The site on RatA, a ribosome association toxin from Salmonella enterica, poses a problem of mixed chemistry. A binder has to cover aliphatic and aromatic side chains spread over strands, helices and loops, while accommodating the charged groups and exposed backbone among them.

Target sequence: MPQISRTALVPYSAEQMYQLVNDVQSYPQFLPGCVGSRVLESSPAQMTAAVDVSKAGISKTFTTRNQLTRNQSILMHLVDGPFKKLIGGWKFTPLSPRRAVLSFSLILSLLINSLSWRLVVYSKS

Starting minibinder, 77 residues: MDEELVEKALEIMVDLLIEIIKLAAKIAANSDDDDAKERLKAYREGAGRLIEDLFNFLASGGSEESLEKFLKSVEEE

Folding the sequences together gives this model.
Amino acid sequence: MPQISRTALVPYSAEQMYQLVNDVQSYPQFLPGCVGSRVLESSPAQMTAAVDVSKAGISKTFTTRNQLTRNQSILMHLVDGPFKKLIGGWKFTPLSPRRAVLSFSLILSLLINSLSWRLVVYSKS
Amino acid sequence: MDEELVEKALEIMVDLLIEIIKLAAKIAANSDDDDAKERLKAYREGAGRLIEDLFNFLASGGSEESLEKFLKSVEEE
């Protein structure tokens, strides 16, 4: 199961970084290719958001369902897309009132057909 | 399809995302930082094709044609 993780020290609080990343309506201002965004549902613990990506005037919309832990983490699932499960996550770890560790992880999880995978792996030993 | 190449391409995308978020935070902290704004604009223009091609690959169910477009964009950037 491929997992990609990156961390960065930032001279900003965990709250500042959480608010920036969770402000989906601002994505068109900084995310590359992003031309629009909207919040479809929102609560203190959950958000569904749609993000529009465009090249040469052609737009495509990607929808995520996010599980929110205020100032600490955002767990994102792609609701509509080519993989059965694509999970992204942000973590904001305070180091001090004005500094934090920004962490991002991406996990690809595909629906695996049937039992045959284990038998194939076992038989090749 | 080369799984090793796909993983490398995704790592590049995540590295770009982290740098873009850091620039966005810098601008949010100081709205007069014209150098950060100019760098972010360059990232958005240069990486926009790459991000779009990745999303097309994901939306297509991982088709070989969409993957080739994405990987070509990585080489051009």

Structures and outcomes here are all computed, so each verdict on binding is a prediction from a modeled interface. Swaps are always in the binder, and each variant is compared with the current lead, initially the starting design.

## Variant 1

With p.Ala47Leu + p.Glu52Lys, predicted binding is essentially unchanged. Both sit in helix 2. Leu47 rests on target Pro32 as alanine did, while Lys52 only grazes target Lys55, which glutamate packed against. Like charges may keep the lysines apart, at no evident net cost. Neither swap is kept.

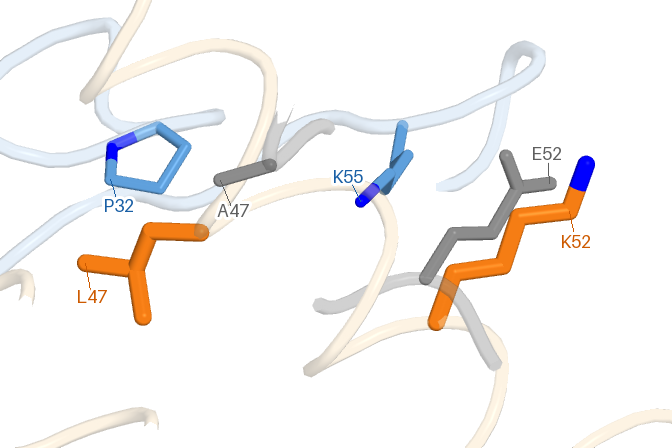
Close-up of p.Ala47Leu + p.Glu52Lys near target Pro32 and Lys55, with old side chains gray, new ones orange and target residues blue. Each close-up shows one of several predicted models, with close polar atoms joined by dashes; a bond that most other predictions lack is treated as absent in the text.

## Variant 2

The calculation strongly disfavors p.Glu11Lys + p.Ala25Tyr. In helix 1, Glu11 formed a salt bridge with target Arg6, and Ala25 lay against target Tyr12 and Met17. No reliable pose emerges, so charge repulsion and crowding by the ring are only possible causes.

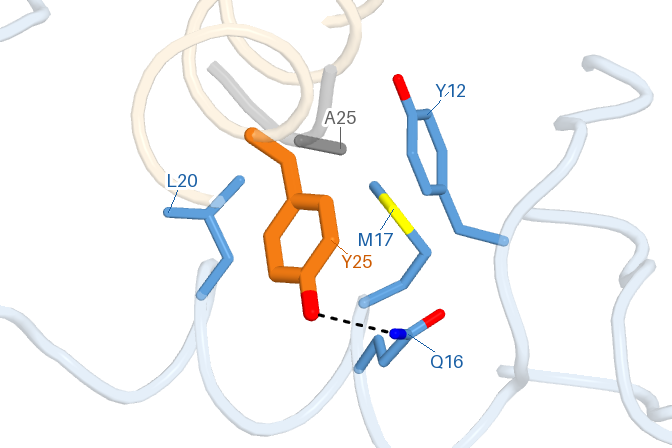
Position 25 in p.Ala25Tyr, with target Tyr12, Gln16, Met17 and Leu20.

## Variant 3

Predicted affinity is lower for p.Glu7Thr + p.Ile21Leu + p.Tyr43Trp + p.Phe55Met. Leu21 adds target Leu20 and Val21 to isoleucine's partners, Phe30 and Trp90. Met55, however, gives up the ring's packing on target Val53 and Phe62, which may offset that gain. Position 7 stays marginal, and 43 has no stable contact.

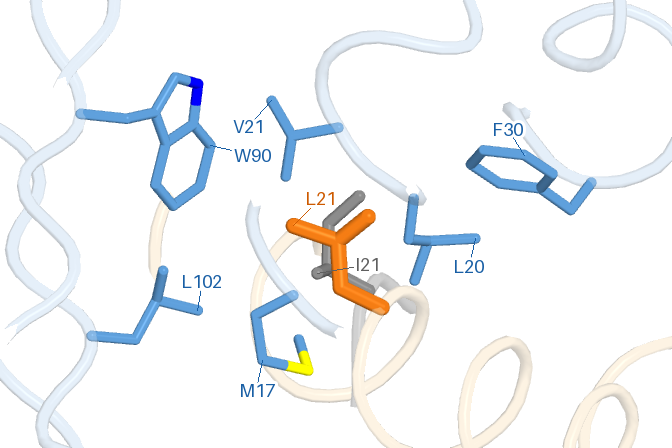
The p.Ile21Leu swap among target Leu20, Val21, Phe30 and Trp90.

## Variant 4

The set p.Lys26Met + p.Glu52Asn + p.Phe57Gln + p.Gly61Phe is predicted to be highly deleterious. The shorter, neutral Asn52 loosens the packing on target Lys55, and binder Phe55 leaves target Val53 for Phe83. Position 26 still just brushes target Tyr12. Neither 57 nor 61 steadily touches the target, so the contacts hardly explain a drop this large.

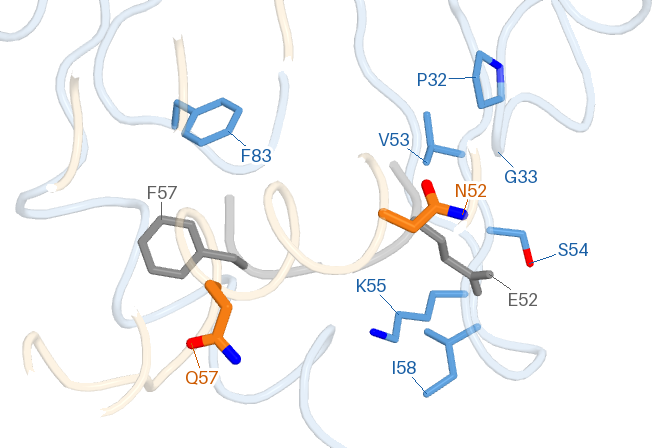
View of p.Glu52Asn + p.Phe57Gln, with target Val53, Lys55, Ile58 and Phe83.

## Variant 5

Predicted binding is reduced by p.Ile18Met + p.Lys26Tyr + p.Ala29Phe + p.Arg44Trp. Met18 and Phe29 reach more target residues, and Tyr26 remains peripheral. Trp44 loses arginine's hydrogen bond to the target Pro28 backbone and its packing on Phe30, lying instead on Pro32, Gly33 and Val53. The pose shifts, so the added bulk may displace the binder.

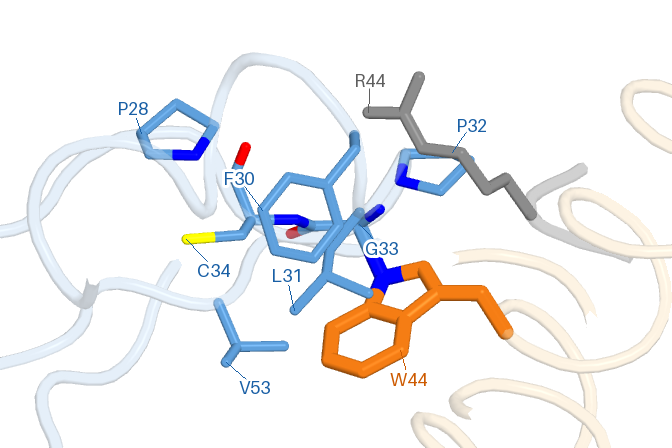
The p.Arg44Trp swap beside target Pro28, Phe30, Pro32 and Val53.

## Variant 6

For p.Ala24Val + p.Ile51Leu, predicted affinity is higher. Val24 offers more nonpolar surface to alanine's partners, target Leu20 and Phe30. Position 51 moves from target Pro32 to Lys55, whose aliphatic stem can suit a leucine, and binder Phe55 gains target Trp117. Either swap could be responsible. The pair becomes the current lead, despite losing binder Glu11's salt bridge.

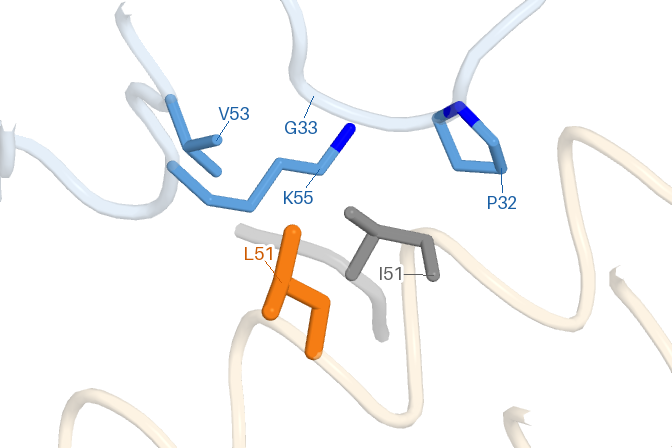
The p.Ile51Leu swap with target Pro32, Val53 and Lys55.

## Variant 7

The combination p.Leu17Phe + p.Ala47Leu + p.Asn56Ser + p.Ser60Asp is disfavored by the calculation. Phe17 keeps target Trp90 and adds Leu31, while Leu47 stays on target Pro32. Positions 56 and 60 had only glancing contacts to lose. Binder Ile20 and Phe55 let go of target Pro32 and Trp117, respectively, which may outweigh the gains.

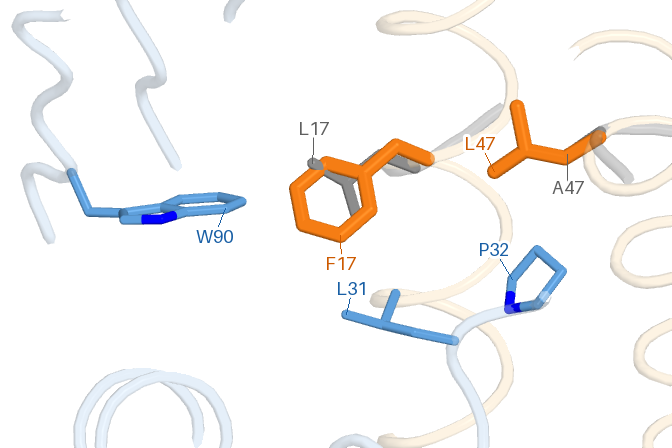
View of p.Leu17Phe + p.Ala47Leu against target Leu31, Pro32 and Trp90.

## Variant 8

With p.Leu17Phe + p.Ala25Phe, predicted affinity is far lower. The model cannot place the binder with confidence. Phe17 was compatible with a pose in variant 7, so suspicion falls on Phe25, a rigid ring where only a methyl group faced target Tyr12 and Met17.

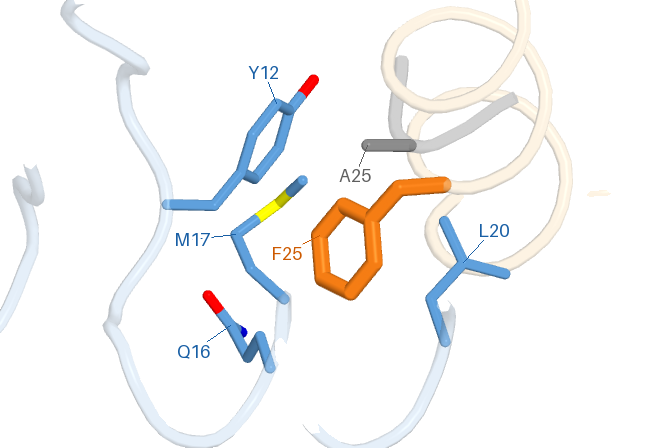
Position 25 in p.Ala25Phe, with target Tyr12, Gln16, Met17 and Leu20.

## Variant 9

The pair p.Glu52Tyr + p.Ala59Ile is predicted to be deleterious. Tyr52 keeps glutamate's contacts with target Lys55 and Ala56, while position 59 trades target Trp117 for Val120. The pose shifts and binder Leu51 and Phe55 lose packing, suggesting that the larger side chains unseat helix 2.

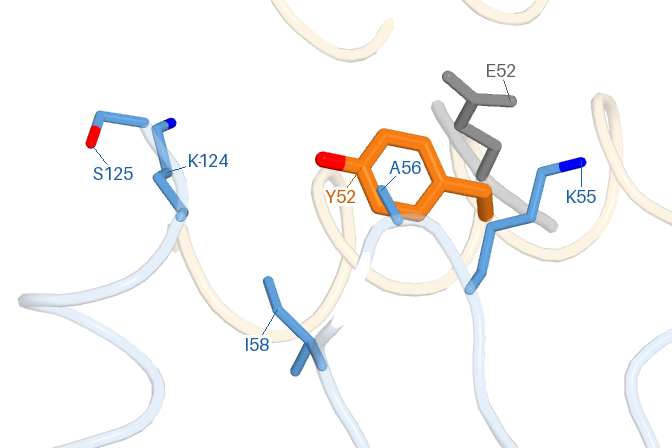
The p.Glu52Tyr swap near target Lys55, Ala56 and Ile58.

## Variant 10

Predicted binding is improved by p.Glu3Asp + p.Met13Leu + p.Ala25Leu + p.Glu52Asp. Asp3 leaves target Leu110 to hydrogen-bond with the Met1 backbone. Leu25 keeps target Tyr12 and exchanges Met17 for Gln16 and Leu20. Asp52 adds a salt bridge to target Lys55 and a hydrogen bond to the Ala56 backbone, perhaps because its shorter arm positions the carboxylate better. Position 13 has no lasting contact either way. No swap is isolated, and all four enter the current lead.

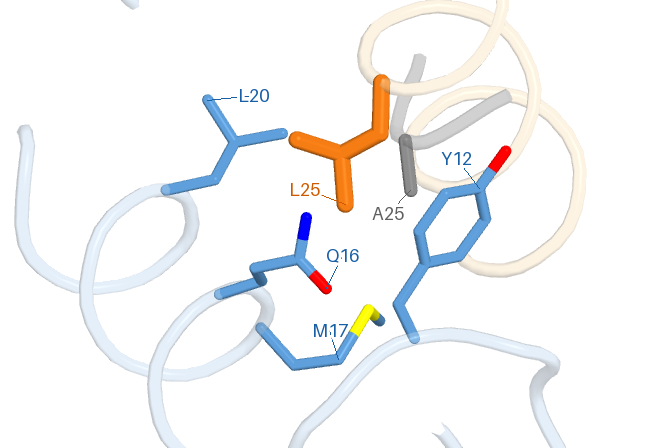
The p.Ala25Leu swap among target Tyr12, Gln16, Met17 and Leu20.

## Variant 11

The swaps p.Lys22Val + p.Phe55Met are predicted to be neutral. Val22 loses the backbone hydrogen bond to target Tyr12 but adds packing on Pro11. Met55 keeps target Lys55 and Ile58, replacing Val53 with Trp117. These look like even trades, so methionine alone may not explain variant 3. The current lead stands.

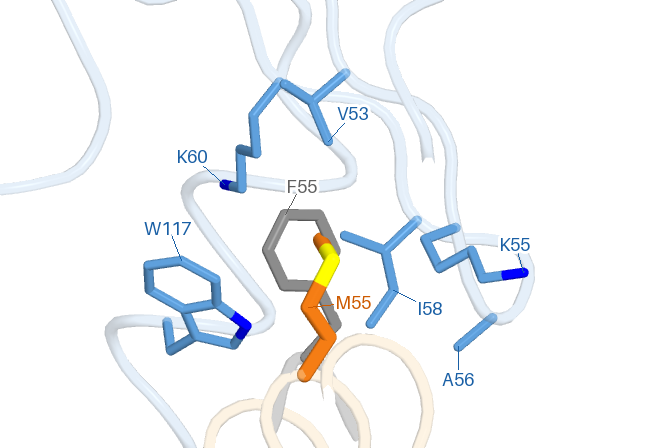
The p.Phe55Met swap with target Val53, Lys55, Ile58 and Trp117.

## Variant 12

Predicted affinity falls steeply with p.Val14Met + p.Leu25Phe + p.Leu51Gly + p.Leu58Met. No trustworthy pose remains, as in each earlier variant with a ring at 25. There are other suspects: glycine removes the side chain facing target Lys55 and can destabilize a helix, and both methionines replace well-packed residues.

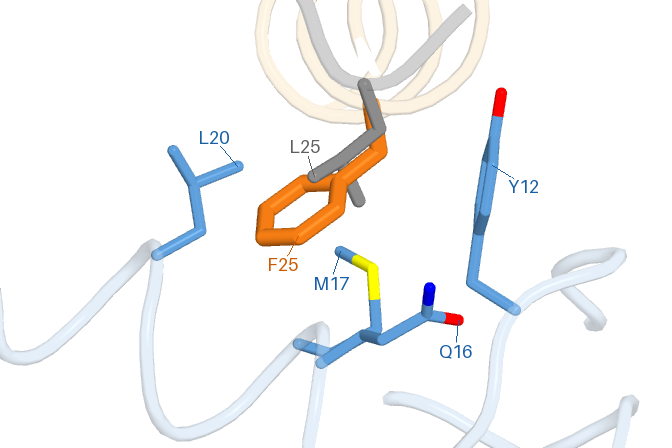
Position 25 in p.Leu25Phe, with target Tyr12, Gln16, Met17 and Leu20.

## Variant 13

The set p.Leu10Phe + p.Asp15Glu + p.Phe55Leu + p.Ala59Ser is strongly disfavored by the calculation. Phe10 keeps target Ile4 but exchanges Leu106 for Phe83 and Leu108, and binder Asp3 and Val6 lose contacts at the target's N-terminus. Glu15 preserves the salt bridge to target Arg6. Leu55 and Ser59 make no stable contact, so both helices appear to lose support.

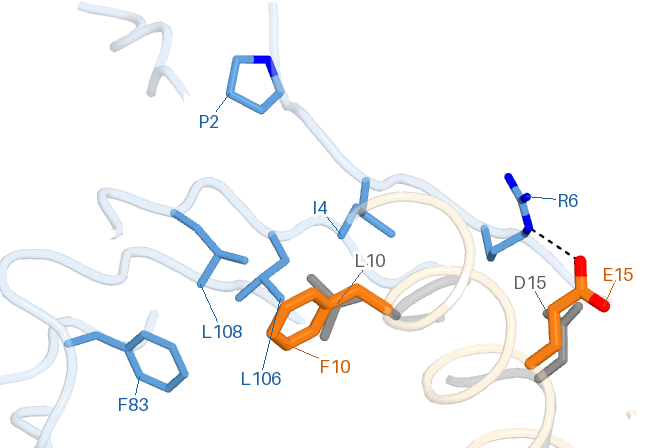
View of p.Leu10Phe + p.Asp15Glu, with target Ile4, Arg6, Phe83, Leu106 and Leu108.

## Variant 14

For p.Val6Ile + p.Lys22Met + p.Asn56Thr + p.Leu58Pro, predicted binding is reduced. Met22 preserves lysine's contacts with target Val10 and Tyr12, Ile6 loses target Leu110, and Thr56 stays marginal. Pro58 is the likeliest cause: it abandons leucine's packing on target Phe83, Leu110 and Trp117, and proline tends to disrupt helices.

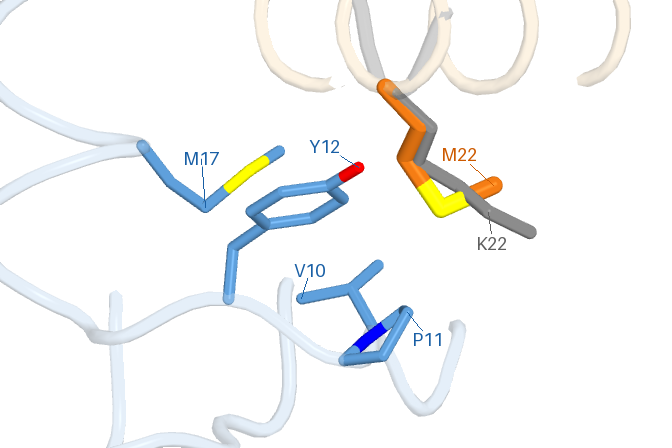
The p.Lys22Met swap beside target Val10, Pro11 and Tyr12.

## Variant 15

Predicted affinity is much lower with p.Asp15Tyr + p.Ile20Val. Tyr15 lies against target Arg6 but cannot replace aspartate's salt bridge. The shorter Val20 retains target Phe30 and loses Pro32. Either loss in helix 1 could contribute.

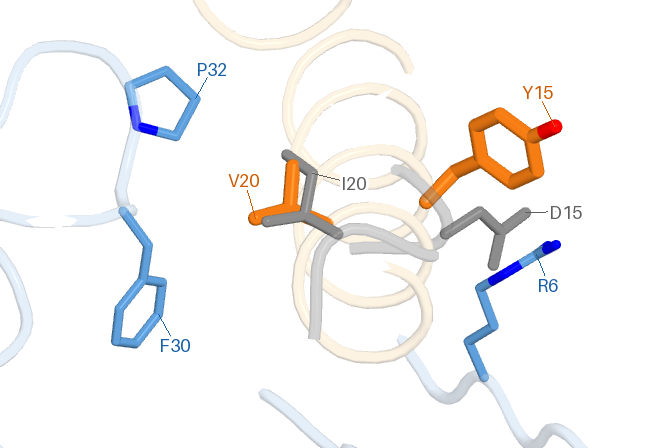
View of p.Asp15Tyr + p.Ile20Val, with target Arg6, Phe30 and Pro32.

## Variant 16

The calculation heavily disfavors p.Asp3Ser + p.Leu10Phe + p.Glu11Asp + p.Ala59Val. Asp11 gains a salt bridge to target Arg6, and Val59 packs on target Ile58, Trp117 and Val121. However, Ser3 loses target Met1 and Pro2, Phe10 again turns toward target Phe83 and Leu108, and binder Glu7 releases target Gln3. As in variant 13, the ring may pry the start of helix 1 away.

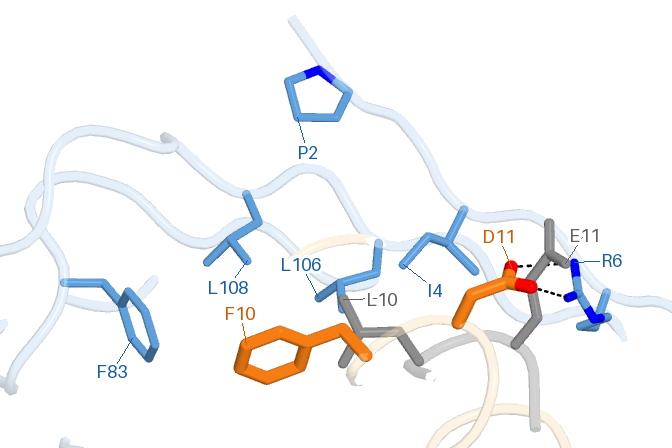
View of p.Leu10Phe + p.Glu11Asp, with target Ile4, Arg6, Phe83 and Leu108.

## What the target asks of a binder

The best design overall is variant 10, which carries p.Glu3Asp + p.Met13Leu + p.Ala24Val + p.Ala25Leu + p.Ile51Leu + p.Glu52Asp. Its modeled interface is confident, and its predicted affinity is far higher than that of the starting design.

Final sequence: MDDELVEKALEILVDLLIEIIKLVLKIAANSDDDDAKERLKAYREGAGRLLDDLFNFLASGGSEESLEKFLKSVEEE

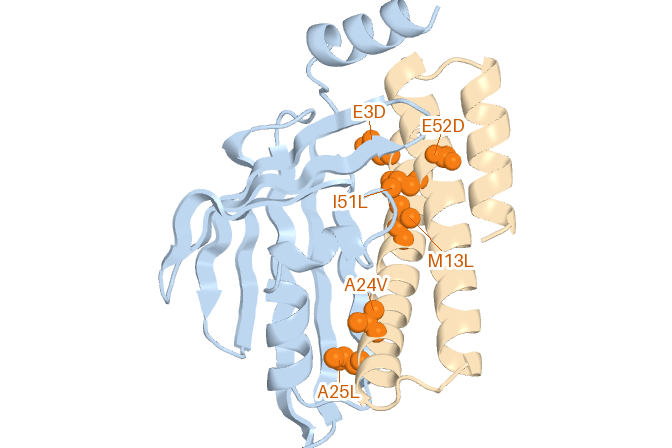
The final complex, with the target pale blue, the binder pale orange and side chains that differ from the start as orange spheres.

The predictions favor an aliphatic face on helix 1. Binder Leu10, Val14, Leu17 and Ile18 cover the target's strands around Ile4, Trp90 and Phe104. Binder Ile20, Ile21, Val24 and Leu25 fill the region around target Tyr12, Leu20 and Phe30. On helix 2, the calculations favor Leu51 against target Lys55, phenylalanine or methionine at 55, and Leu58 against target Phe83, Leu110 and Trp117.

Polar groups complete the modeled interface: an acid at 15 for target Arg6, Asp52 for target Lys55 and Ala56, and binder Asp3, Glu7 and Arg44 for the target's exposed backbone.

The predictions argue against rings at 10 and especially 25, tyrosine at 15, glycine or proline in the contact face of helix 2, and bulk that shifts the pose. Every swap came with others, so these preferences are inferences, firmest where a pattern recurs.